Biochemist: The target is the transcriptional regulator MraZ from Chloroflexota: MQSKKECRMFSGQYNTTLNSTNQLTPPQRFGDLLAQGGVVTQGFDRNLMVLTSQAFQELTSRVMSMNLTNPLARMLLRMLLGNANEVALDQTGQLTIPKKLCRIANLQSPTVMVGMGDFFEIWSAEAWSEQETKLTDSEADPSRYSSLNLVMR

The starting binder is: SDSFIEELEELIDLVENIGGSSRDLRNLKDAFEYFKEAVEEGDDEKAAIYYKEFMREFMRALFRFLMSSQ

Structural biologist: Every structure and binding effect here is a prediction, and none has been measured.

Biochemist: The first binder mutant carries N27D, R56K, F63L and L66I. Is it predicted to bind more strongly or more weakly than the start?

Structural biologist: More weakly, and its placement is uncertain. Originally, in helix 3, F63 sits against target F44, M49, L59 and F119, and L66 against target L59, R62, V63 and M66. Smaller or differently branched side chains may fit these largely hydrophobic surfaces less well.

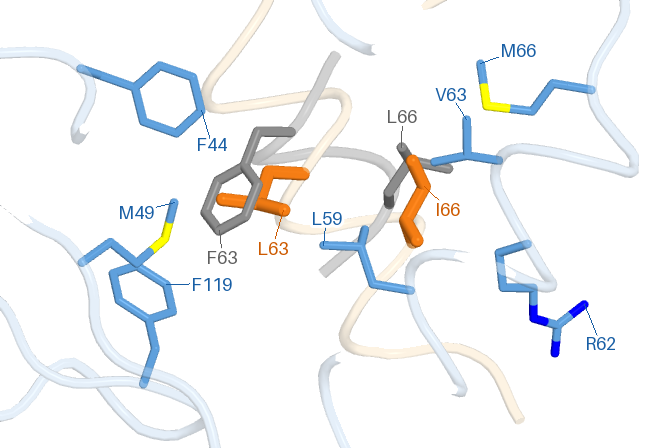
F63L and L66I near target F44, L59, M66 and F119, with old side chains gray, new ones orange and target residues blue. Each close-up shows one of several predicted models, with close polar atoms joined by dashes; the text goes by what most predictions agree on, which may be fewer bonds.

Biochemist: Does the starting design gain predicted affinity from L11S, L14Y, F58M and M59G?

Structural biologist: Yes, greatly, so this becomes the parent. In helix 1, S11 hydrogen-bonds to target N70. Y14 reaches target N67, N70 and A73 and hydrogen-bonds to the N67 backbone, whereas leucine only grazed target L68. M58 extends from target A73 to L72 and L76. G59 surrenders most of methionine's contacts, perhaps making room for the accompanying shift in pose.

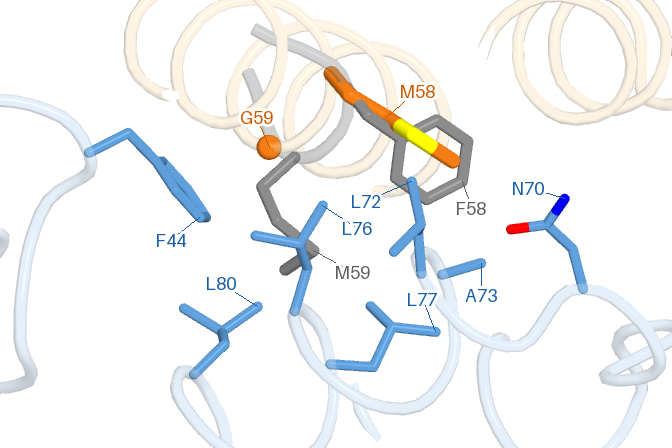
M59G and F58M near target F44, L72, A73 and L76.

Biochemist: Would a mutant with M55F, R60K, L66N and M67V be preferred over that parent?

Structural biologist: No, the parent is predicted to bind far better, and the mutant finds no reliable pose. L66N puts a polar amide where leucine met hydrophobic side chains, and M67V shortens a residue that reached target L51, L59 and D118. Either could hurt.

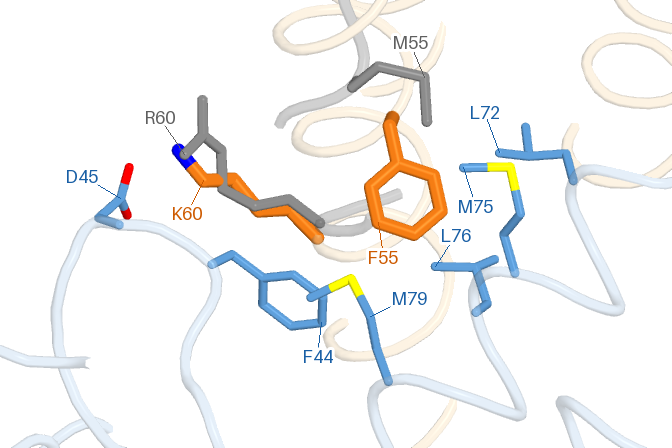
M55F and R60K near target F44, D45, L72 and L76.

Biochemist: Is the R23Y, M55E, R60E, Q70I mutant a stronger binder or a weaker one?

Structural biologist: Much weaker, as modelled. E60 replaces a salt bridge to target D45 with a like charge, and E55 loses target L72 and L76, so both acids look unfavorable. Terminal I70 finds target E58 and L59, but the pose moves and the hydrogen bonds from binder S11 and Y14 disappear.

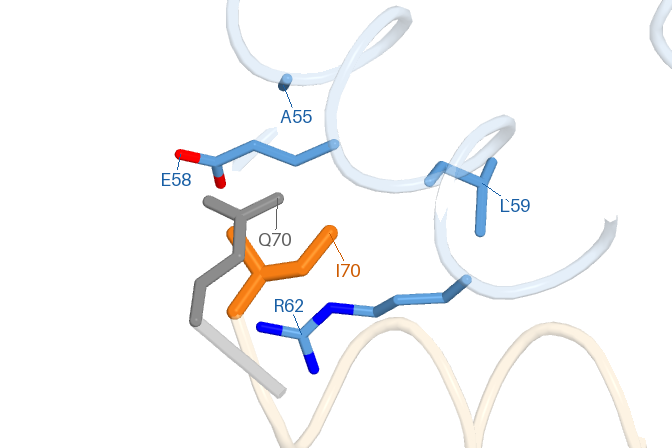
Q70I near target E58, L59 and R62.

Biochemist: Do R23V, F32Y, A47L and R56K enhance affinity?

Structural biologist: No, predicted affinity is comparable, and the parent stays. V23 loses arginine's contacts with target M152 and R153, while K56 trades contact with target F44 for a salt bridge to D45. These may offset each other or both matter little. Binder positions 32 and 47 remain outside the interface.

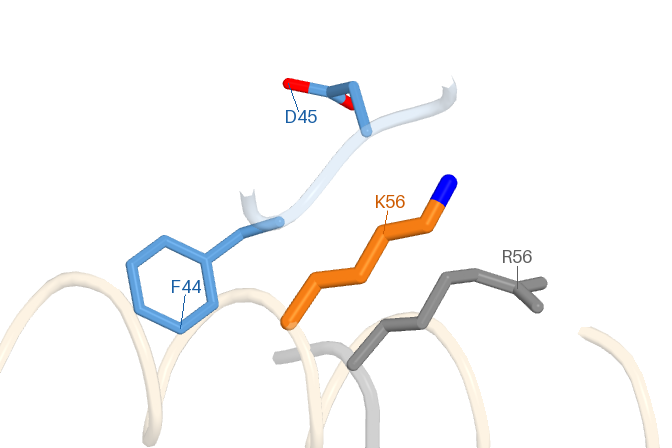
R56K near target F44 and D45.

Biochemist: Would E7M, L8I, R56E and L66Q engage the target better?

Structural biologist: No, the prediction strongly favors the parent and cannot place this mutant with confidence. Binder position 66 again turns polar, and E56 would bring negative charge near target D45. Both are plausible causes.

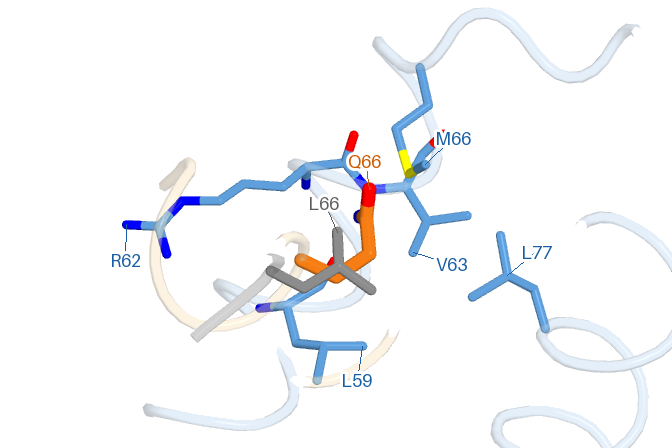
L66Q, laid onto the parent's pose, near target L59, R62, V63 and M66.

Biochemist: Stronger or weaker with Y14E, R23I, Y51L and L66F?

Structural biologist: Predicted to be far weaker. F66 keeps leucine's partners and adds target L76, but the binder shifts. E14 hydrogen-bonds to target N70 while losing N67 and A73, and binder S11 loses its hydrogen bond. I suspect the missing tyrosine, though the bulk of F66 could contribute.

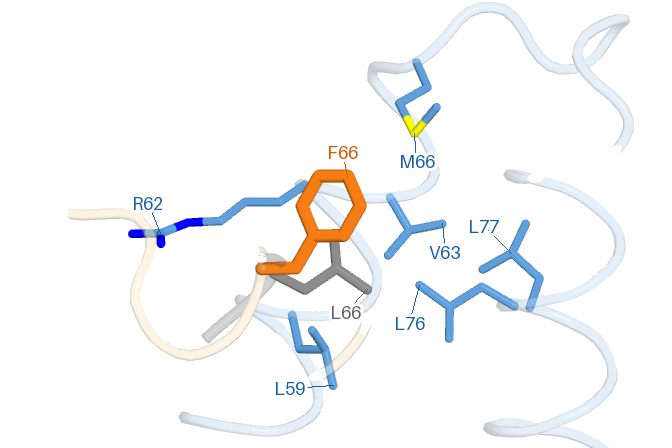
L66F near target L59, V63, M66 and L76.

Biochemist: Is affinity enhanced by Y14N, R23F, N27D and R60E?

Structural biologist: No, computed affinity is sharply diminished, with no dependable pose. Asparagine is probably too short to replace tyrosine along the target's N67 loop, and E60 again places an acid where arginine paired with target D45.

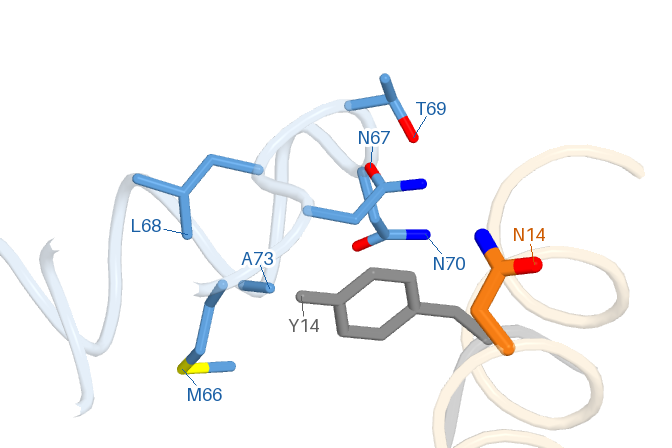
Y14N, laid onto the parent's pose, near target N67, N70 and A73.

Biochemist: Would you prefer R23I, M55V, R60I and S69P to the parent?

Structural biologist: Neither is predicted to bind better, so the parent stays. V55 keeps target L72 but loses M75 and L76. I60 still touches target F44, and binder R56 takes over the salt bridge to D45, which may compensate. I23 loses target M152 and R153.

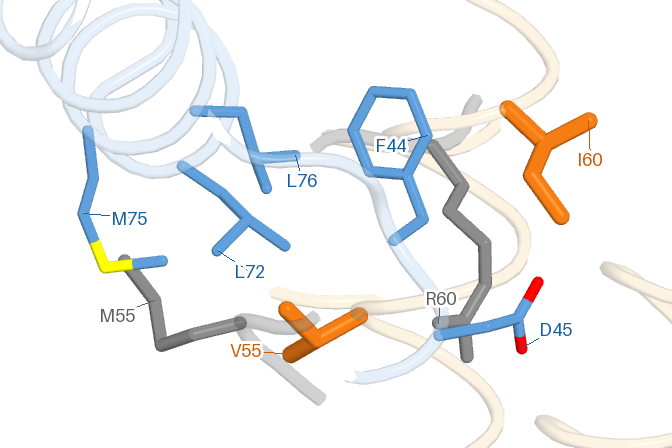
M55V and R60I near target F44, D45 and L72.

Biochemist: With D30A, M55V, R60I and Q70N, is binding stronger or weaker?

Structural biologist: Stronger in the prediction, making this the new parent. V55, I60 and R56 behave as before. Binder Y14 adds target M66, and S68 makes a backbone hydrogen bond to target R62. The previous mutant shared M55V and R60I, so that pair alone cannot take the credit. A30 makes no steady contact and N70 only brushes target R62, leaving the cause unclear.

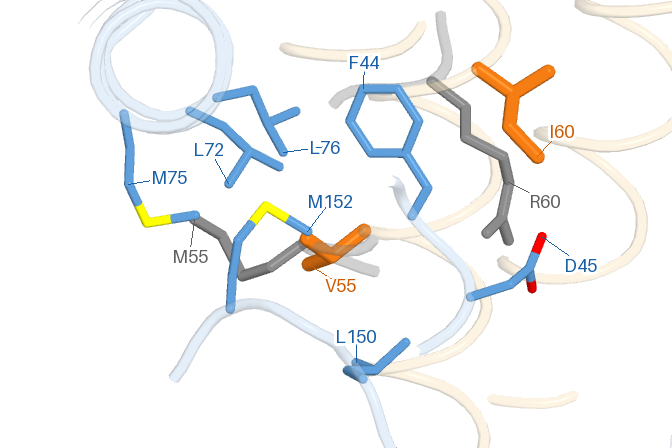
M55V and R60I near target F44, D45, L72 and L76.

Biochemist: Do Y50F, K52I, E53Q and F63R raise affinity over the new parent?

Structural biologist: No, modelled affinity drops steeply. F63 nestles among target F44, M49, L51, L59, L80 and F119, while arginine keeps only M49 and F119. A charge in that hydrophobic pocket is the likeliest cost, and Q53 reaching target V151 evidently cannot offset it.

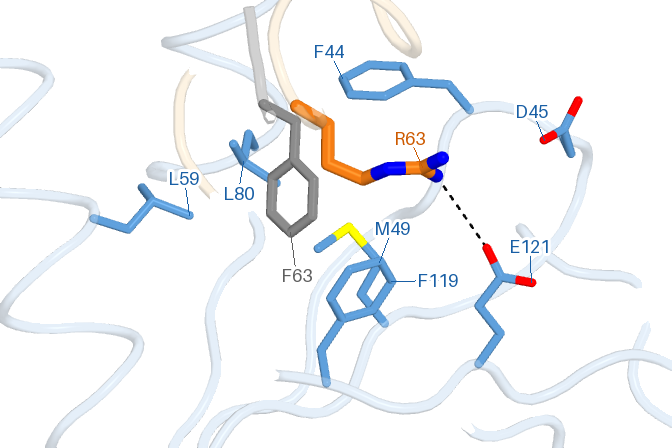
F63R near target F44, M49, L80 and F119.

Biochemist: Would E53M, L62F, F63V and S69R be preferred?

Structural biologist: No, the parent is expected to bind better. V63 loses target L51 and L59, and the pose shifts. M53 gains target Y145 and L148, F62 trades target L76 for M66 and L77, and R69 pairs with target E58. Those additions apparently do not repay an underfilled pocket.

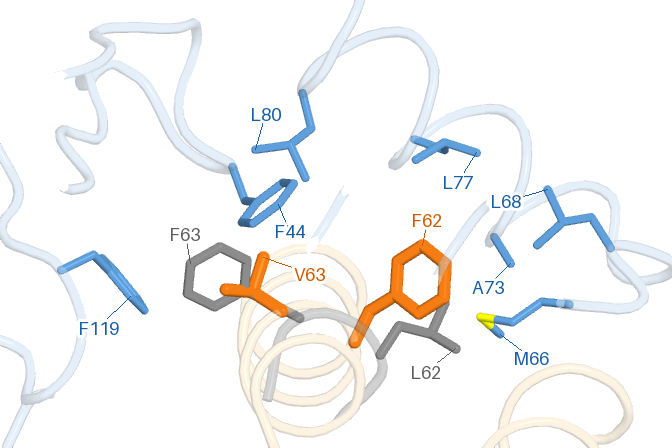
F63V and L62F near target F44, M66, L77 and F119.

Biochemist: Which way does binding go with Y14S, V55L, M58L and I60W?

Structural biologist: It is predicted to be much weaker. S14 only skims target L68 and N70, losing tyrosine's broad contact and hydrogen bond, which probably matters most. L58 loses target A73, and the binder moves. W60 does add target F119 and a hydrogen bond to D45.

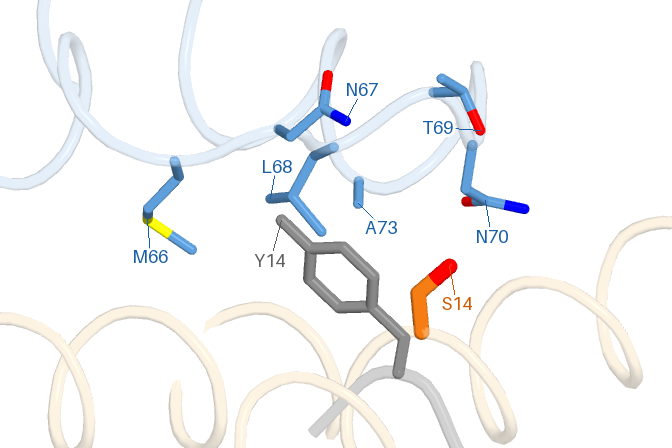
Y14S near target M66, N67, N70 and A73.

Biochemist: Does the F4L, E7L, L28M, S69P mutant show enhanced affinity?

Structural biologist: Yes, predicted affinity is enhanced, and it becomes the parent. L7 in helix 1 rests against target P71 and L72, where glutamate hardly reached L72, and binder Y50 gains target L148. L4 and M28 make no steady contact, and P69 only grazes target R62. Matching leucine to a nonpolar surface is a sensible explanation, although E7L is not isolated.

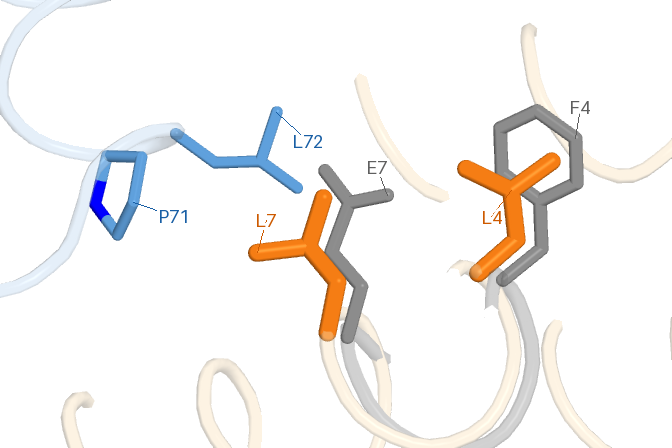
E7L and F4L near target P71 and L72.

Biochemist: Would Y14R, R56Y, L62I and F63V be preferred over this parent?

Structural biologist: No, the parent binds far better in the model. R14 hydrogen-bonds to target T69 but loses M66, N67 and A73, and V63 loses target L51, L59 and L80. Y56 exchanges the salt bridge with target D45 for a hydrogen bond to E121. The pose shifts, plausibly because both aromatic anchors are gone.

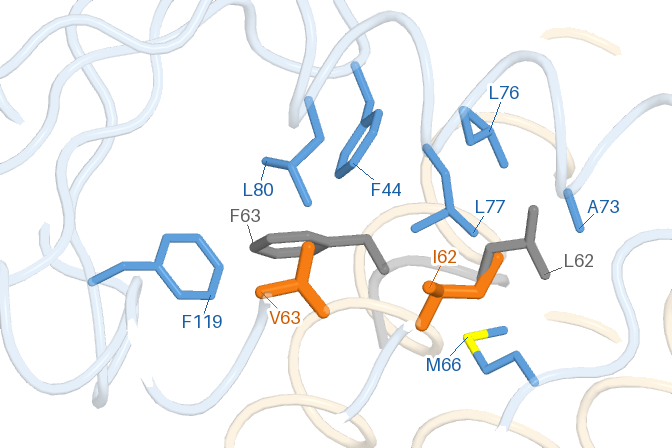
F63V and L62I near target F44, A73, L77 and F119.

Biochemist: Do Y14L, E53R, I60K and L62M give a stronger binder or a weaker one?

Structural biologist: A weaker one, by prediction. L14 retains only target N70, suggesting that hydrophobicity cannot replace tyrosine's reach and hydroxyl. K60 gains a salt bridge to target D45, and M62 swaps target L76 for L77, but binder Y50 loses target L148.

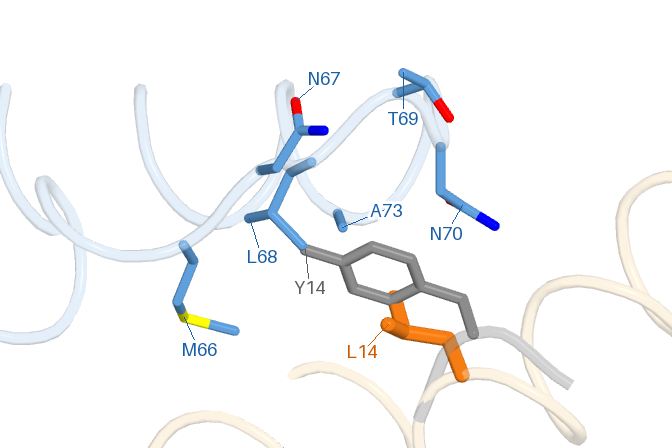
Y14L near target M66, N67, N70 and A73.

Biochemist: Is affinity enhanced with L7V, E53Y, M58V and F63L?

Structural biologist: No, computed affinity is diminished. V7 loses target P71 and L72, V58 loses target A73, and L63 holds only target F44 and F119. Y53 gains target Y145, but the pose changes. The smaller side chains seem to leave the interface underfilled.

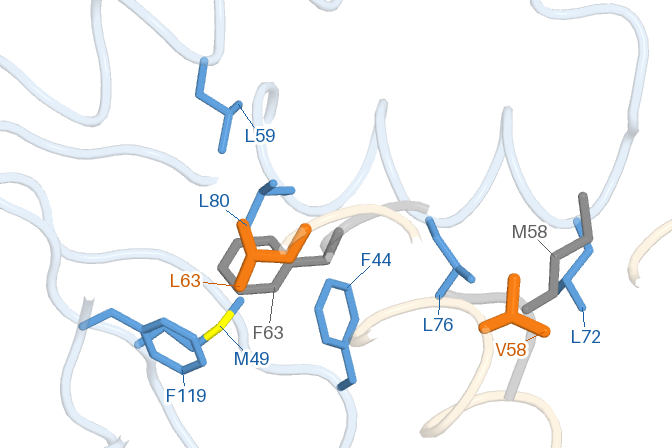
F63L and M58V near target F44, L72, L76 and F119.

Biochemist: Would L7P, Y50W, F63S and L66F be preferred?

Structural biologist: No, the parent is predicted to bind far better, and the mutant has no trustworthy pose. Serine would leave the pocket around binder position 63 largely empty, and proline may disrupt helix 1 beside target P71 and L72.

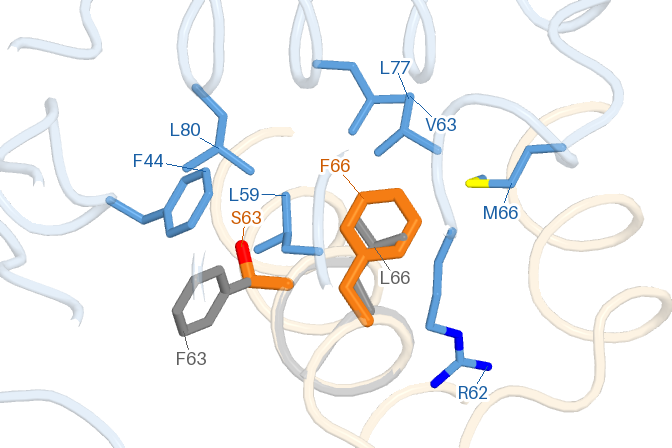
L66F and F63S, laid onto the parent's pose, near target F44, L59, M66 and L80.

Biochemist: Which design is best overall?

Structural biologist: The parent that gained F4L, E7L, L28M and S69P. It has a confidently modelled interface and is predicted to bind far better than the start. Its sequence is: SDSLIELLEESIDYVENIGGSSRDLRNMKAAFEYFKEAVEEGDDEKAAIYYKEFVREMGIALFRFLMSPN

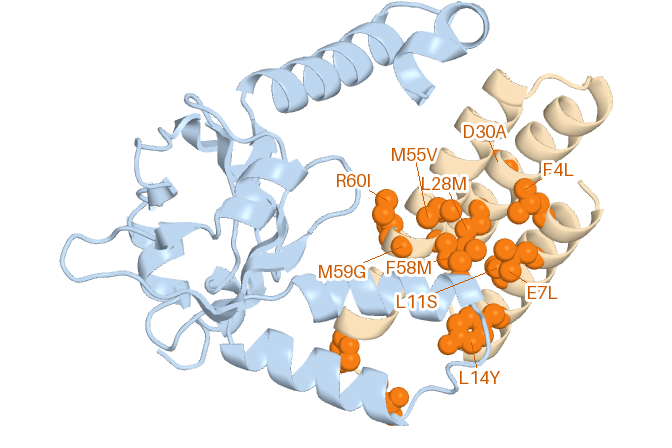
The final complex, with the target pale blue, the binder pale orange and side chains that differ from the start as orange spheres.

Biochemist: What does this target want from a binder?

Structural biologist: The predictions favor a mostly hydrophobic face on helix 3. F63 fills the pocket around target F44, M49 and F119, with L66 and M67 beside target L59. V55, M58 and L62 cover the target's L72 to L76 stretch, with glycine at binder position 59. From helix 1, they favor leucine at 7 against target P71 and L72, serine at 11 to hydrogen-bond with target N70, and tyrosine at 14 for both packing and a hydrogen bond to the target's N67 backbone. A positive side chain at 56 or 60 suits target D45.

They disfavor acids at binder positions 55, 56 and 60, smaller or charged residues at 63, polar ones at 66, and losing Y14. Every mutant that replaces F63, L66 or Y14 fares worse, though the mutations always come in groups, so each position's role remains an inference.